# Side-chain swaps in a minibinder against a YdhG-like protein

The surface covered by this binder is a stretch of beta strands and their flanking loops on a YdhG-like domain-containing protein from Flavobacteriaceae. It mixes aromatic side chains with lysines and arginines, and takes in the target's C-terminal tail. The binder is a helical miniprotein of 72 residues. All structures and changes in binding described here are computed predictions, not laboratory observations.

Target sequence: MPASIPDKPLNEIKRDDLLHLQMIIEQALLNAELLFKWKTPFFYVDKRPICYLNQTKDYVDVGFWNATHLTVFQEFMTADGRKMIKSLRYESIEAINDDVLTAVVKETYEIREKNSGNRFFY

Starting binder: MNKYGISREEAMDQFFEIIDLLSELYGAPEEEKQKMKERLKNLSDEELLELYAESGGPDNLEKWIKDLAKKV

A model of the two together, with the target as the first chain:
Amino acid sequence: MPASIPDKPLNEIKRDDLLHLQMIIEQALLNAELLFKWKTPFFYVDKRPICYLNQTKDYVDVGFWNATHLTVFQEFMTADGRKMIKSLRYESIEAINDDVLTAVVKETYEIREKNSGNRFFY
Amino acid sequence: MNKYGISREEAMDQFFEIIDLLSELYGAPEEEKQKMKERLKNLSDEELLELYAESGGPDNLEKWIKDLAKKV
Repeated sequence: MPASIPDKPLNEIKRDDLLHLQMIIEQALLNAELLFKWKTPFFYVDKRPICYLNQTKDYVDVGFWNATHLTVFQEFMTADGRKMIKSLRYESIEAINDDVLTAVVKETYEIREKNSGNRFFY
Repeated sequence: MNKYGISREEAMDQFFEIIDLLSELYGAPEEEKQKMKERLKNLSDEELLELYAESGGPDNLEKWIKDLAKKV
């Protein structure tokens, strides 16, 4: 079985997209730790996941953990049927807006603490 | 190295972490959370590692944890 995502994507654009996104996320999250969970790079701060990078055949995905209370740039994000995770999805490096990504990453960090809401799963 | 590229112990640790994180966000009862963890402990190595591979990564984790909760 080959390893996870190959080092060389279907074209060089997707690999460069991942490196660019990683750079911006790491700049926004001072002291982020990169950990691989489910073969996917996750960015942690203080033992809490903030976001992850996921390459698909159609786009590069930045998924944001605990995203329900995010307020900035929501017109650019999609939940895609998920309740707590929202994504910025990029089909090319030209679609990446560094300022939008930075703002969403920073707000996700700011809201990372749990709200004492409903504790029972239904 | 097995065909999944991860040990049982590492896969179990990742499942437990996700169960804890999503259960708090969704408000799972402590009893339900522990039942999910106990079910994972009772899986064989192959069953657990196959489940890990089939979870489909982070985009499907919410669906996966809800499905696991229904089983318990």

At the start, binder helix 1 lies across target Lys37, Trp38, Tyr44 and Pro49. Helix 3 also meets Trp38, while helix 4 covers target Phe42 and the stretch from Arg82 to Ile85. Each trial is made from the best design so far, called the template, and compared with it.

## Trial 1: Lys3 to Gly and Glu62 to Asp

Swapping Lys3 to Gly and Glu62 to Asp is predicted to be tolerated, and the template stays. Binder position 3, in a loop, has no lasting target contact either way. In helix 4, Glu62 hydrogen-bonds to the backbone of target Lys83, Met84 and Ile85, whereas the shorter Asp keeps only the Lys83 bond. The contacts do not explain why this loss leaves the ranking unmoved.

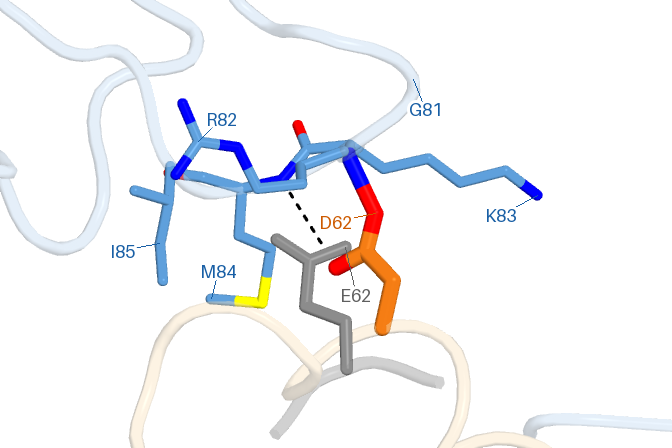
Glu62 to Asp beside target Gly81 to Ile85, with the old side chain gray, the new one orange and target residues blue. Only one of the repeated predictions is pictured each time, with dashes for its possible hydrogen bonds; the text goes by what most predictions agree on, which may be fewer bonds.

## Trial 2: Glu24 to Asp

With Glu24 swapped to Asp, the design ranks about level with the template, which is retained. This helix 1 glutamate has no stable partner, and Asp only grazes target Asn115. The charge is preserved and there seems little to lose.

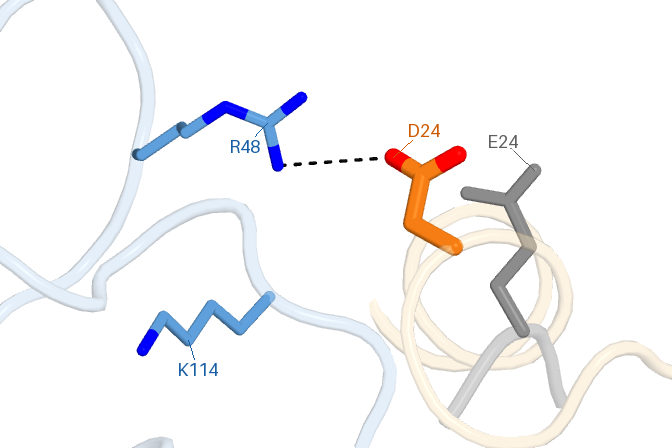
Glu24 to Asp, with target Arg48 and Lys114.

## Trial 3: Tyr52 to Arg

Changing binder Tyr52 to Arg is predicted to be neutral and is not carried forward. From helix 3, the tyrosine rests against target Trp38 and hydrogen-bonds to its backbone. Arg gives up the bond but keeps the packing, perhaps because its long chain and flat guanidinium group also suit an aromatic neighbour.

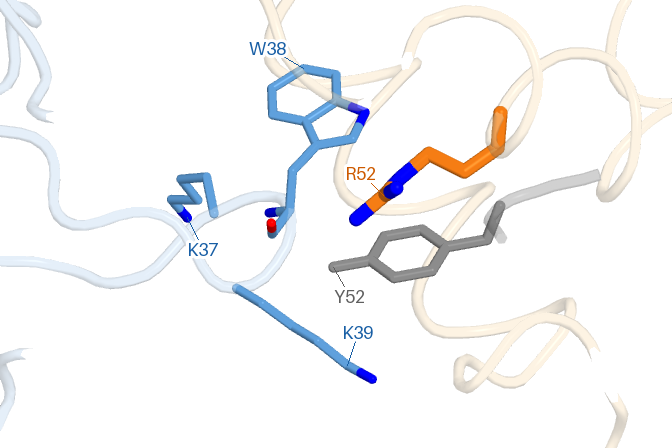
Binder Tyr52 to Arg, with target Lys37, Trp38 and Lys39.

## Trial 4: Ile65 to Tyr

The swap of binder Ile65 to Tyr ranks far higher and becomes the template. The isoleucine, in helix 4, makes no persistent target contact, and the tyrosine only brushes target Phe120. More happens elsewhere: binder Tyr26 gains a backbone-to-backbone hydrogen bond with Phe120, and binder Ala28 moves from target Phe121 to Phe120. The benefit may therefore be indirect, with the larger ring helping to settle the target's tail against the binder.

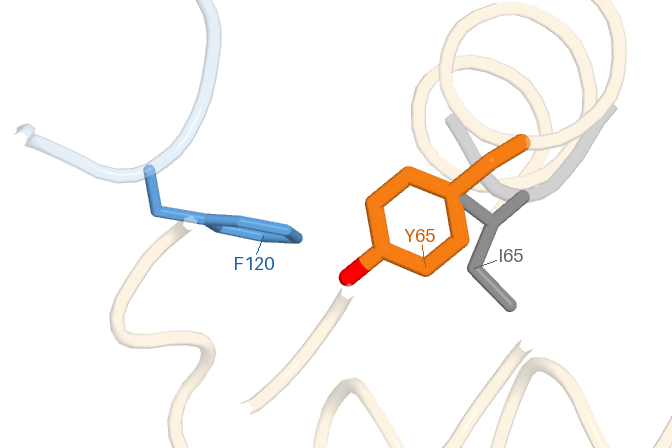
Ile65 to Tyr, with target Phe120.

## Trial 5: Glu32 to Lys

Glu32 to Lys is predicted to be damaging, so Glu stays. In helix 2, the glutamate lies against target Phe120, while the lysine meets Phe121 instead. Binder Tyr26 and Ala28 lose their new contacts with Phe120. Reversing the charge plausibly rearranges the target's tail, which carries a positive charge of its own at Arg119.

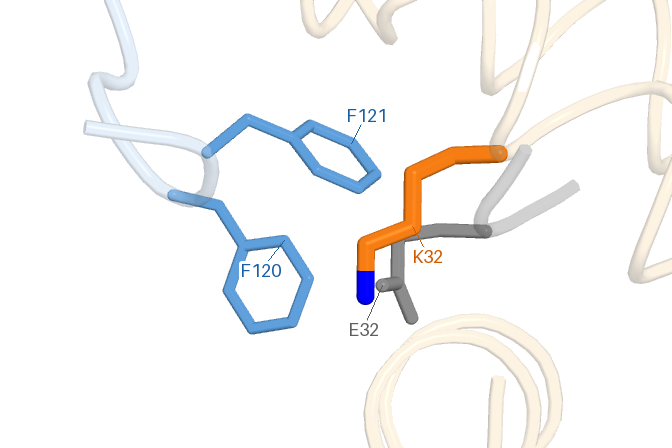
Glu32 to Lys, with target Phe120 and Phe121.

## Trial 6: Leu61 to Phe

Swapping Leu61 to Phe ranks higher, and the template takes it on. The leucine in helix 4 touches only target Trp38, whereas Phe reaches Trp38, Phe42 and Trp65. Binder Trp64 also comes to rest on Trp38. A broad ring probably fills the space among these aromatics better than a branched aliphatic chain.

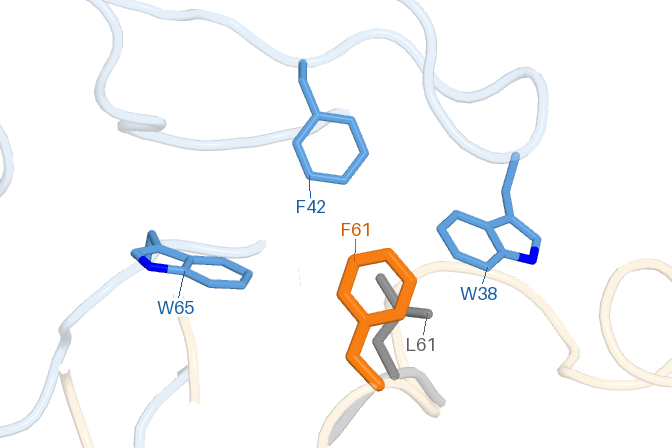
Leu61 to Phe, with target Trp38, Phe42 and Trp65.

## Trial 7: Phe15 to Met

The Phe15 to Met variant ranks lower and is set aside. Both side chains reach target Trp38 from helix 1, but with Met the contact between binder Trp64 and Trp38 disappears. The rigid ring may support the surrounding aromatic cluster in a way that flexible methionine cannot.

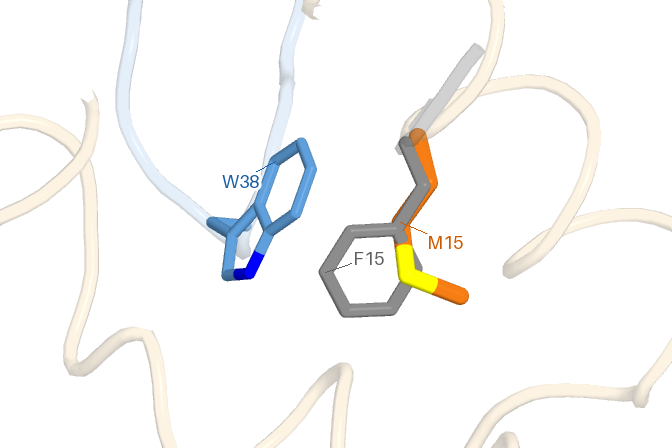
Phe15 to Met, with target Trp38.

## Trial 8: Gln14 to Tyr

Gln14 to Tyr is predicted to be severely damaging and is dropped. This helix 1 glutamine lies against target Lys37 and Trp38 and hydrogen-bonds to the Trp38 backbone. Tyr still touches Trp38, now bonding through its own backbone, but leaves Lys37. The bond from binder Glu17 to target Tyr44 also goes, suggesting that the bulky ring disturbs its neighbours.

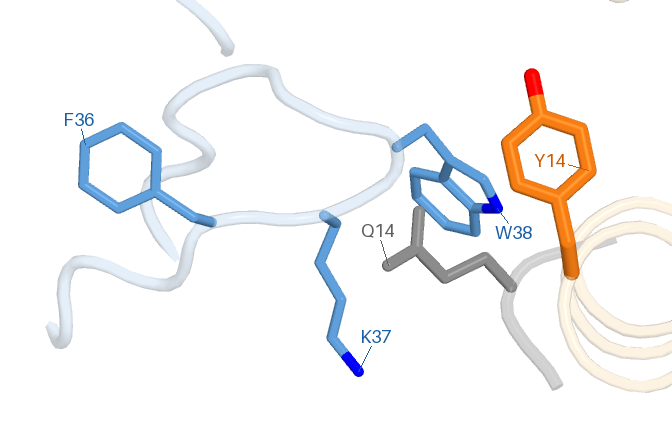
Gln14 to Tyr, with target Phe36, Lys37 and Trp38.

## Trial 9: Gln14 to Lys

With Gln14 swapped to Lys, the design ranks far lower, and Gln remains. Lys makes only glancing contact with target Trp38 and none with Lys37, whose like charge may repel it. Hydrogen bonds from binder Glu17 to target Tyr44 and from binder Tyr52 to Trp38 are lost too.

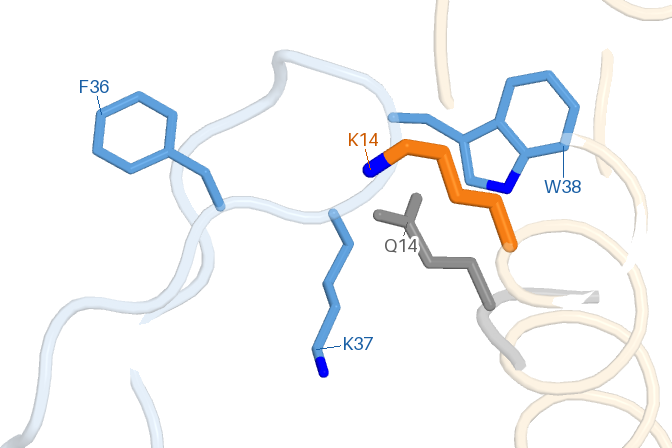
Gln14 to Lys, with target Phe36, Lys37 and Trp38.

## Trial 10: Ala69 to Asp

Changing Ala69 to Asp is predicted to be highly damaging, leaving the template as it is. Near the end of helix 4, the alanine's methyl group sits against target Tyr122, while Asp finds no steady partner. A carboxylate is costly to remove from water, which likely makes it a poor fit against this ring.

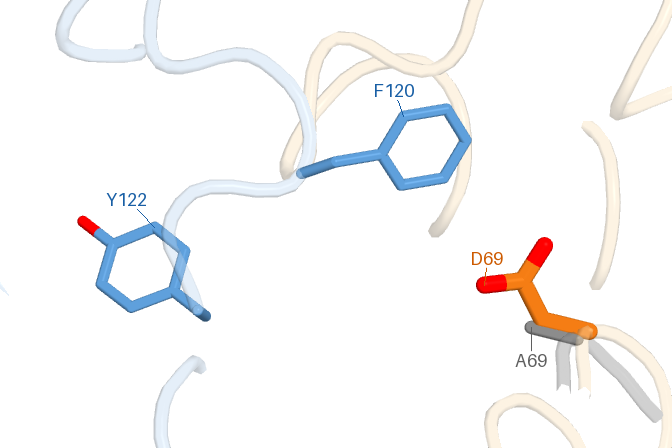
Ala69 to Asp, with target Phe120 and Tyr122.

## Trial 11: Phe15 to Tyr and Glu17 to Gly

Together, Phe15 to Tyr and Glu17 to Gly rank far lower, and neither is kept. Tyr15 still contacts target Trp38, but Gly17 loses the glutamate's salt bridge to target Lys37 and hydrogen bond to Tyr44, and the binder shifts on the target. Glycine also tends to destabilize helices. It is the likelier cause, though the paired swaps cannot be separated.

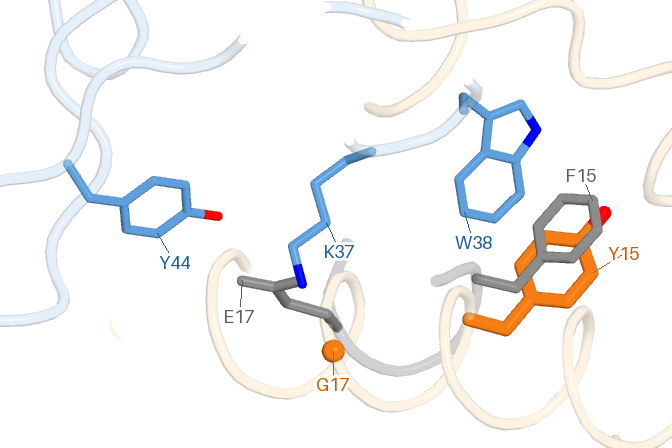
Phe15 to Tyr and Glu17 to Gly, with target Lys37, Trp38 and Tyr44.

## Trial 12: Ser55 to Val and Asp59 to Asn

The combination of Ser55 to Val and Asp59 to Asn is predicted to be advantageous, and both enter the template. In helix 3, Val replaces the serine's hydrogen bond to target Trp38 with nonpolar packing. In helix 4, Asp59 forms salt bridges with target Arg82 and Arg89 but sits near the like charge of target Asp61. Neutral Asn gives up those bridges, hydrogen-bonds to Asp61, touches target Asn54 and keeps the bond to target Tyr52. Either swap, or both, could supply the gain.

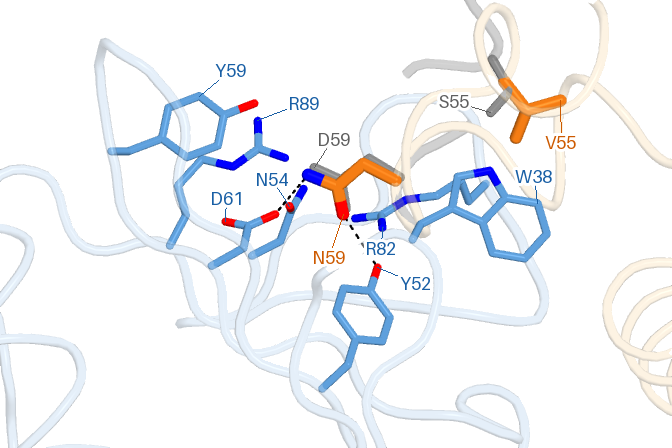
Ser55 to Val and Asp59 to Asn, with target residues including Trp38, Tyr52, Asn54, Asp61, Arg82 and Arg89.

## Trial 13: Val55 to Tyr

Val55 to Tyr ranks far lower, so the template keeps Val. Valine sits against target Trp38, yet the much larger tyrosine hardly meets it. The ring probably cannot fit the space that valine occupies.

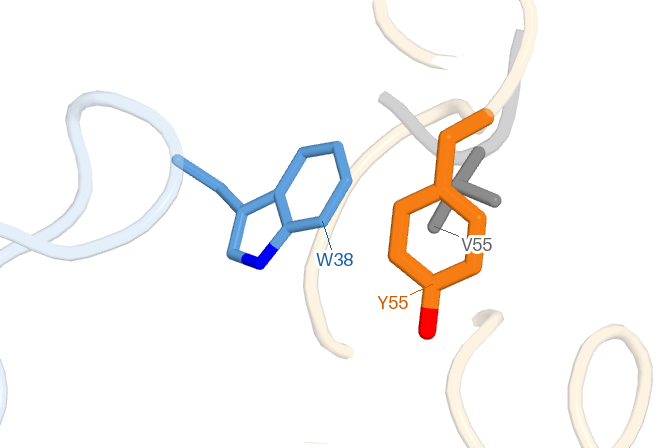
Val55 to Tyr, with target Trp38.

## Trial 14: Ala28 to Glu

The swap of Ala28 to Glu is predicted to be damaging and is discarded. This loop alanine lightly touches target Arg119 and Tyr122. Glu makes no lasting contact, even with the arginine, and binder Tyr26 loses its backbone bond to target Phe120 and its packing against Phe120 and Tyr122. A small residue here seems to leave room for the tail.

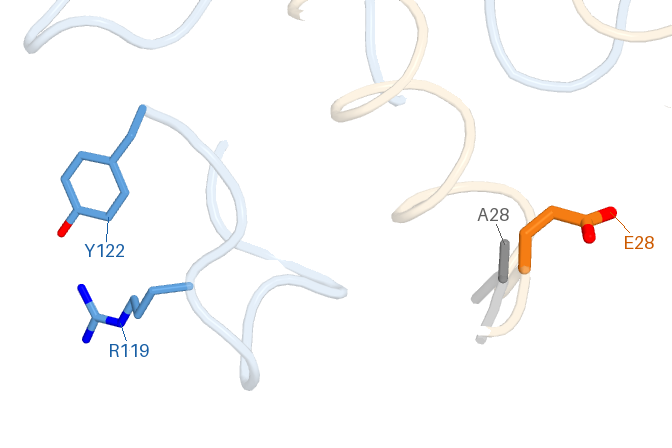
Ala28 to Glu, with target Arg119 and Tyr122.

## Trial 15: Asn59 to Met

Swapping Asn59 to Met ranks lower, and Asn stays. Met leans on target Arg82 but forfeits the amide's hydrogen bonds to target Tyr52 and Asp61. Nonpolar contact appears to be a poor exchange in this polar patch.

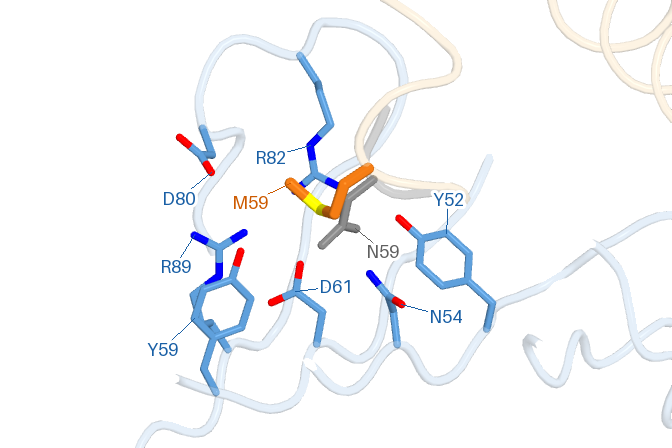
Asn59 to Met, with target residues including Tyr52, Asn54, Asp61 and Arg82.

## Trial 16: Gln14 to Glu

Gln14 to Glu is predicted to be tolerated, ranking about level with the template without replacing it. Glu preserves the packing against target Lys37 and Trp38, and makes a hydrogen bond to the Trp38 backbone that Gln lacks in the current template. Unlike Tyr and Lys, it has nearly the shape of glutamine, which may be what this site selects for.

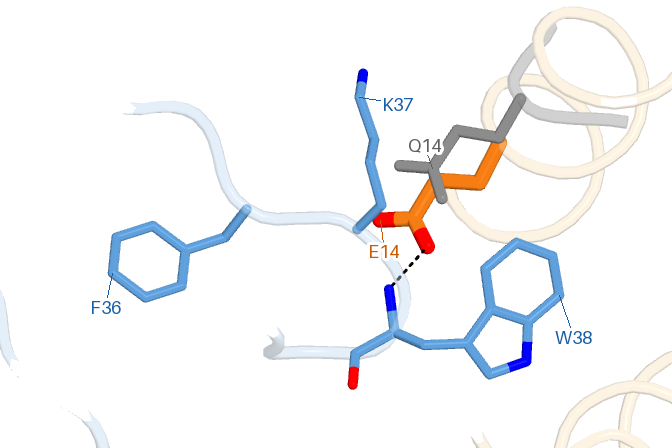
Gln14 to Glu, with target Phe36, Lys37 and Trp38.

## Trial 17: Asn59 to His

The Asn59 to His variant ranks lower and is not adopted. His only skims target Asn54 and Arg82, and the bonds to target Tyr52 and Asp61 vanish. Polarity alone seems insufficient, presumably because the ring places its donor and acceptor differently from the amide.

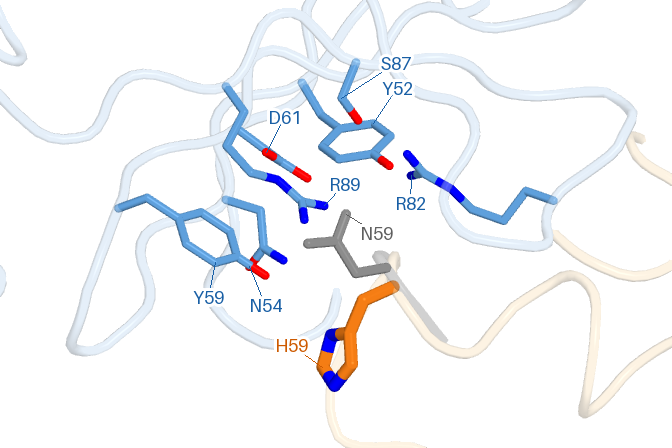
Asn59 to His, with target residues including Tyr52, Asn54, Asp61 and Arg82.

## Trial 18: Val55 to Phe

Changing Val55 to Phe is predicted to be strongly damaging, and Val is retained. Phe loses valine's contact with target Trp38 and finds no other, while binder Phe15 also parts from Trp38. Since Tyr fares similarly, ring bulk is a likelier problem than the hydroxyl group.

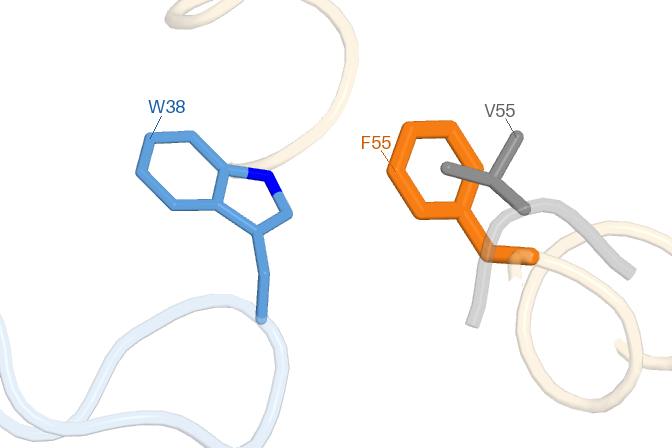
Val55 to Phe, with target Trp38.

## The resulting design

The best design is the template from trial 12, which ranks far higher than the start. It carries Ser55 to Val, Asp59 to Asn, Leu61 to Phe and Ile65 to Tyr.

Final binder: MNKYGISREEAMDQFFEIIDLLSELYGAPEEEKQKMKERLKNLSDEELLELYAEVGGPNNFEKWYKDLAKKV

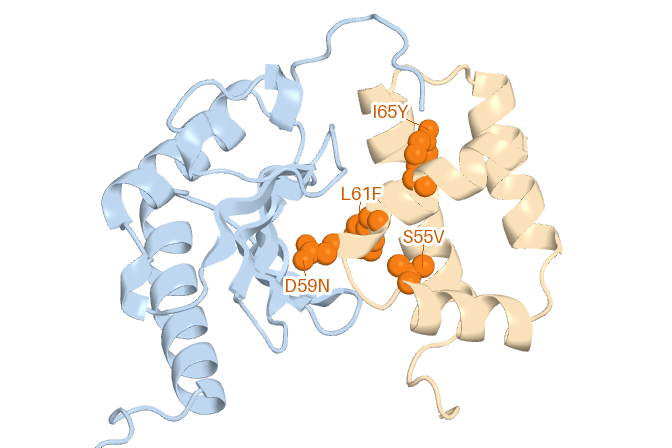
The whole final complex, with the target pale blue, the binder pale orange and side chains that differ from the start as orange spheres.

## What this target wants from a binder

The predictions favor a closely fitted nonpolar shell around target Trp38, with phenylalanines at binder positions 15 and 61 and a compact residue such as Val at 55, where aromatic rings rank far lower. Binder position 52 accepts Tyr or Arg.

Beside that shell, they favor polar groups of particular shapes. Binder position 14 suits Gln or Glu, but not Tyr or Lys. Asn59 bonds to target Tyr52 and Asp61 and outranks Met and His. Binder Glu17 engages target Lys37 and Tyr44 and looks worth keeping, although its removal is tested only in a pair. Binder Glu62 holds the target backbone from Lys83 to Ile85, with Asp tolerated in a paired swap.

At the target's tail, the predictions favor Tyr at binder position 65, which in the final model packs against and hydrogen-bonds to target Tyr122. They also favor keeping the backbone bond between binder Tyr26 and target Phe120. Binder positions 28 and 69 do better as alanines than with the acidic side chains tried, and position 32 does better as Glu, which ends in a salt bridge with target Arg119, than as Lys.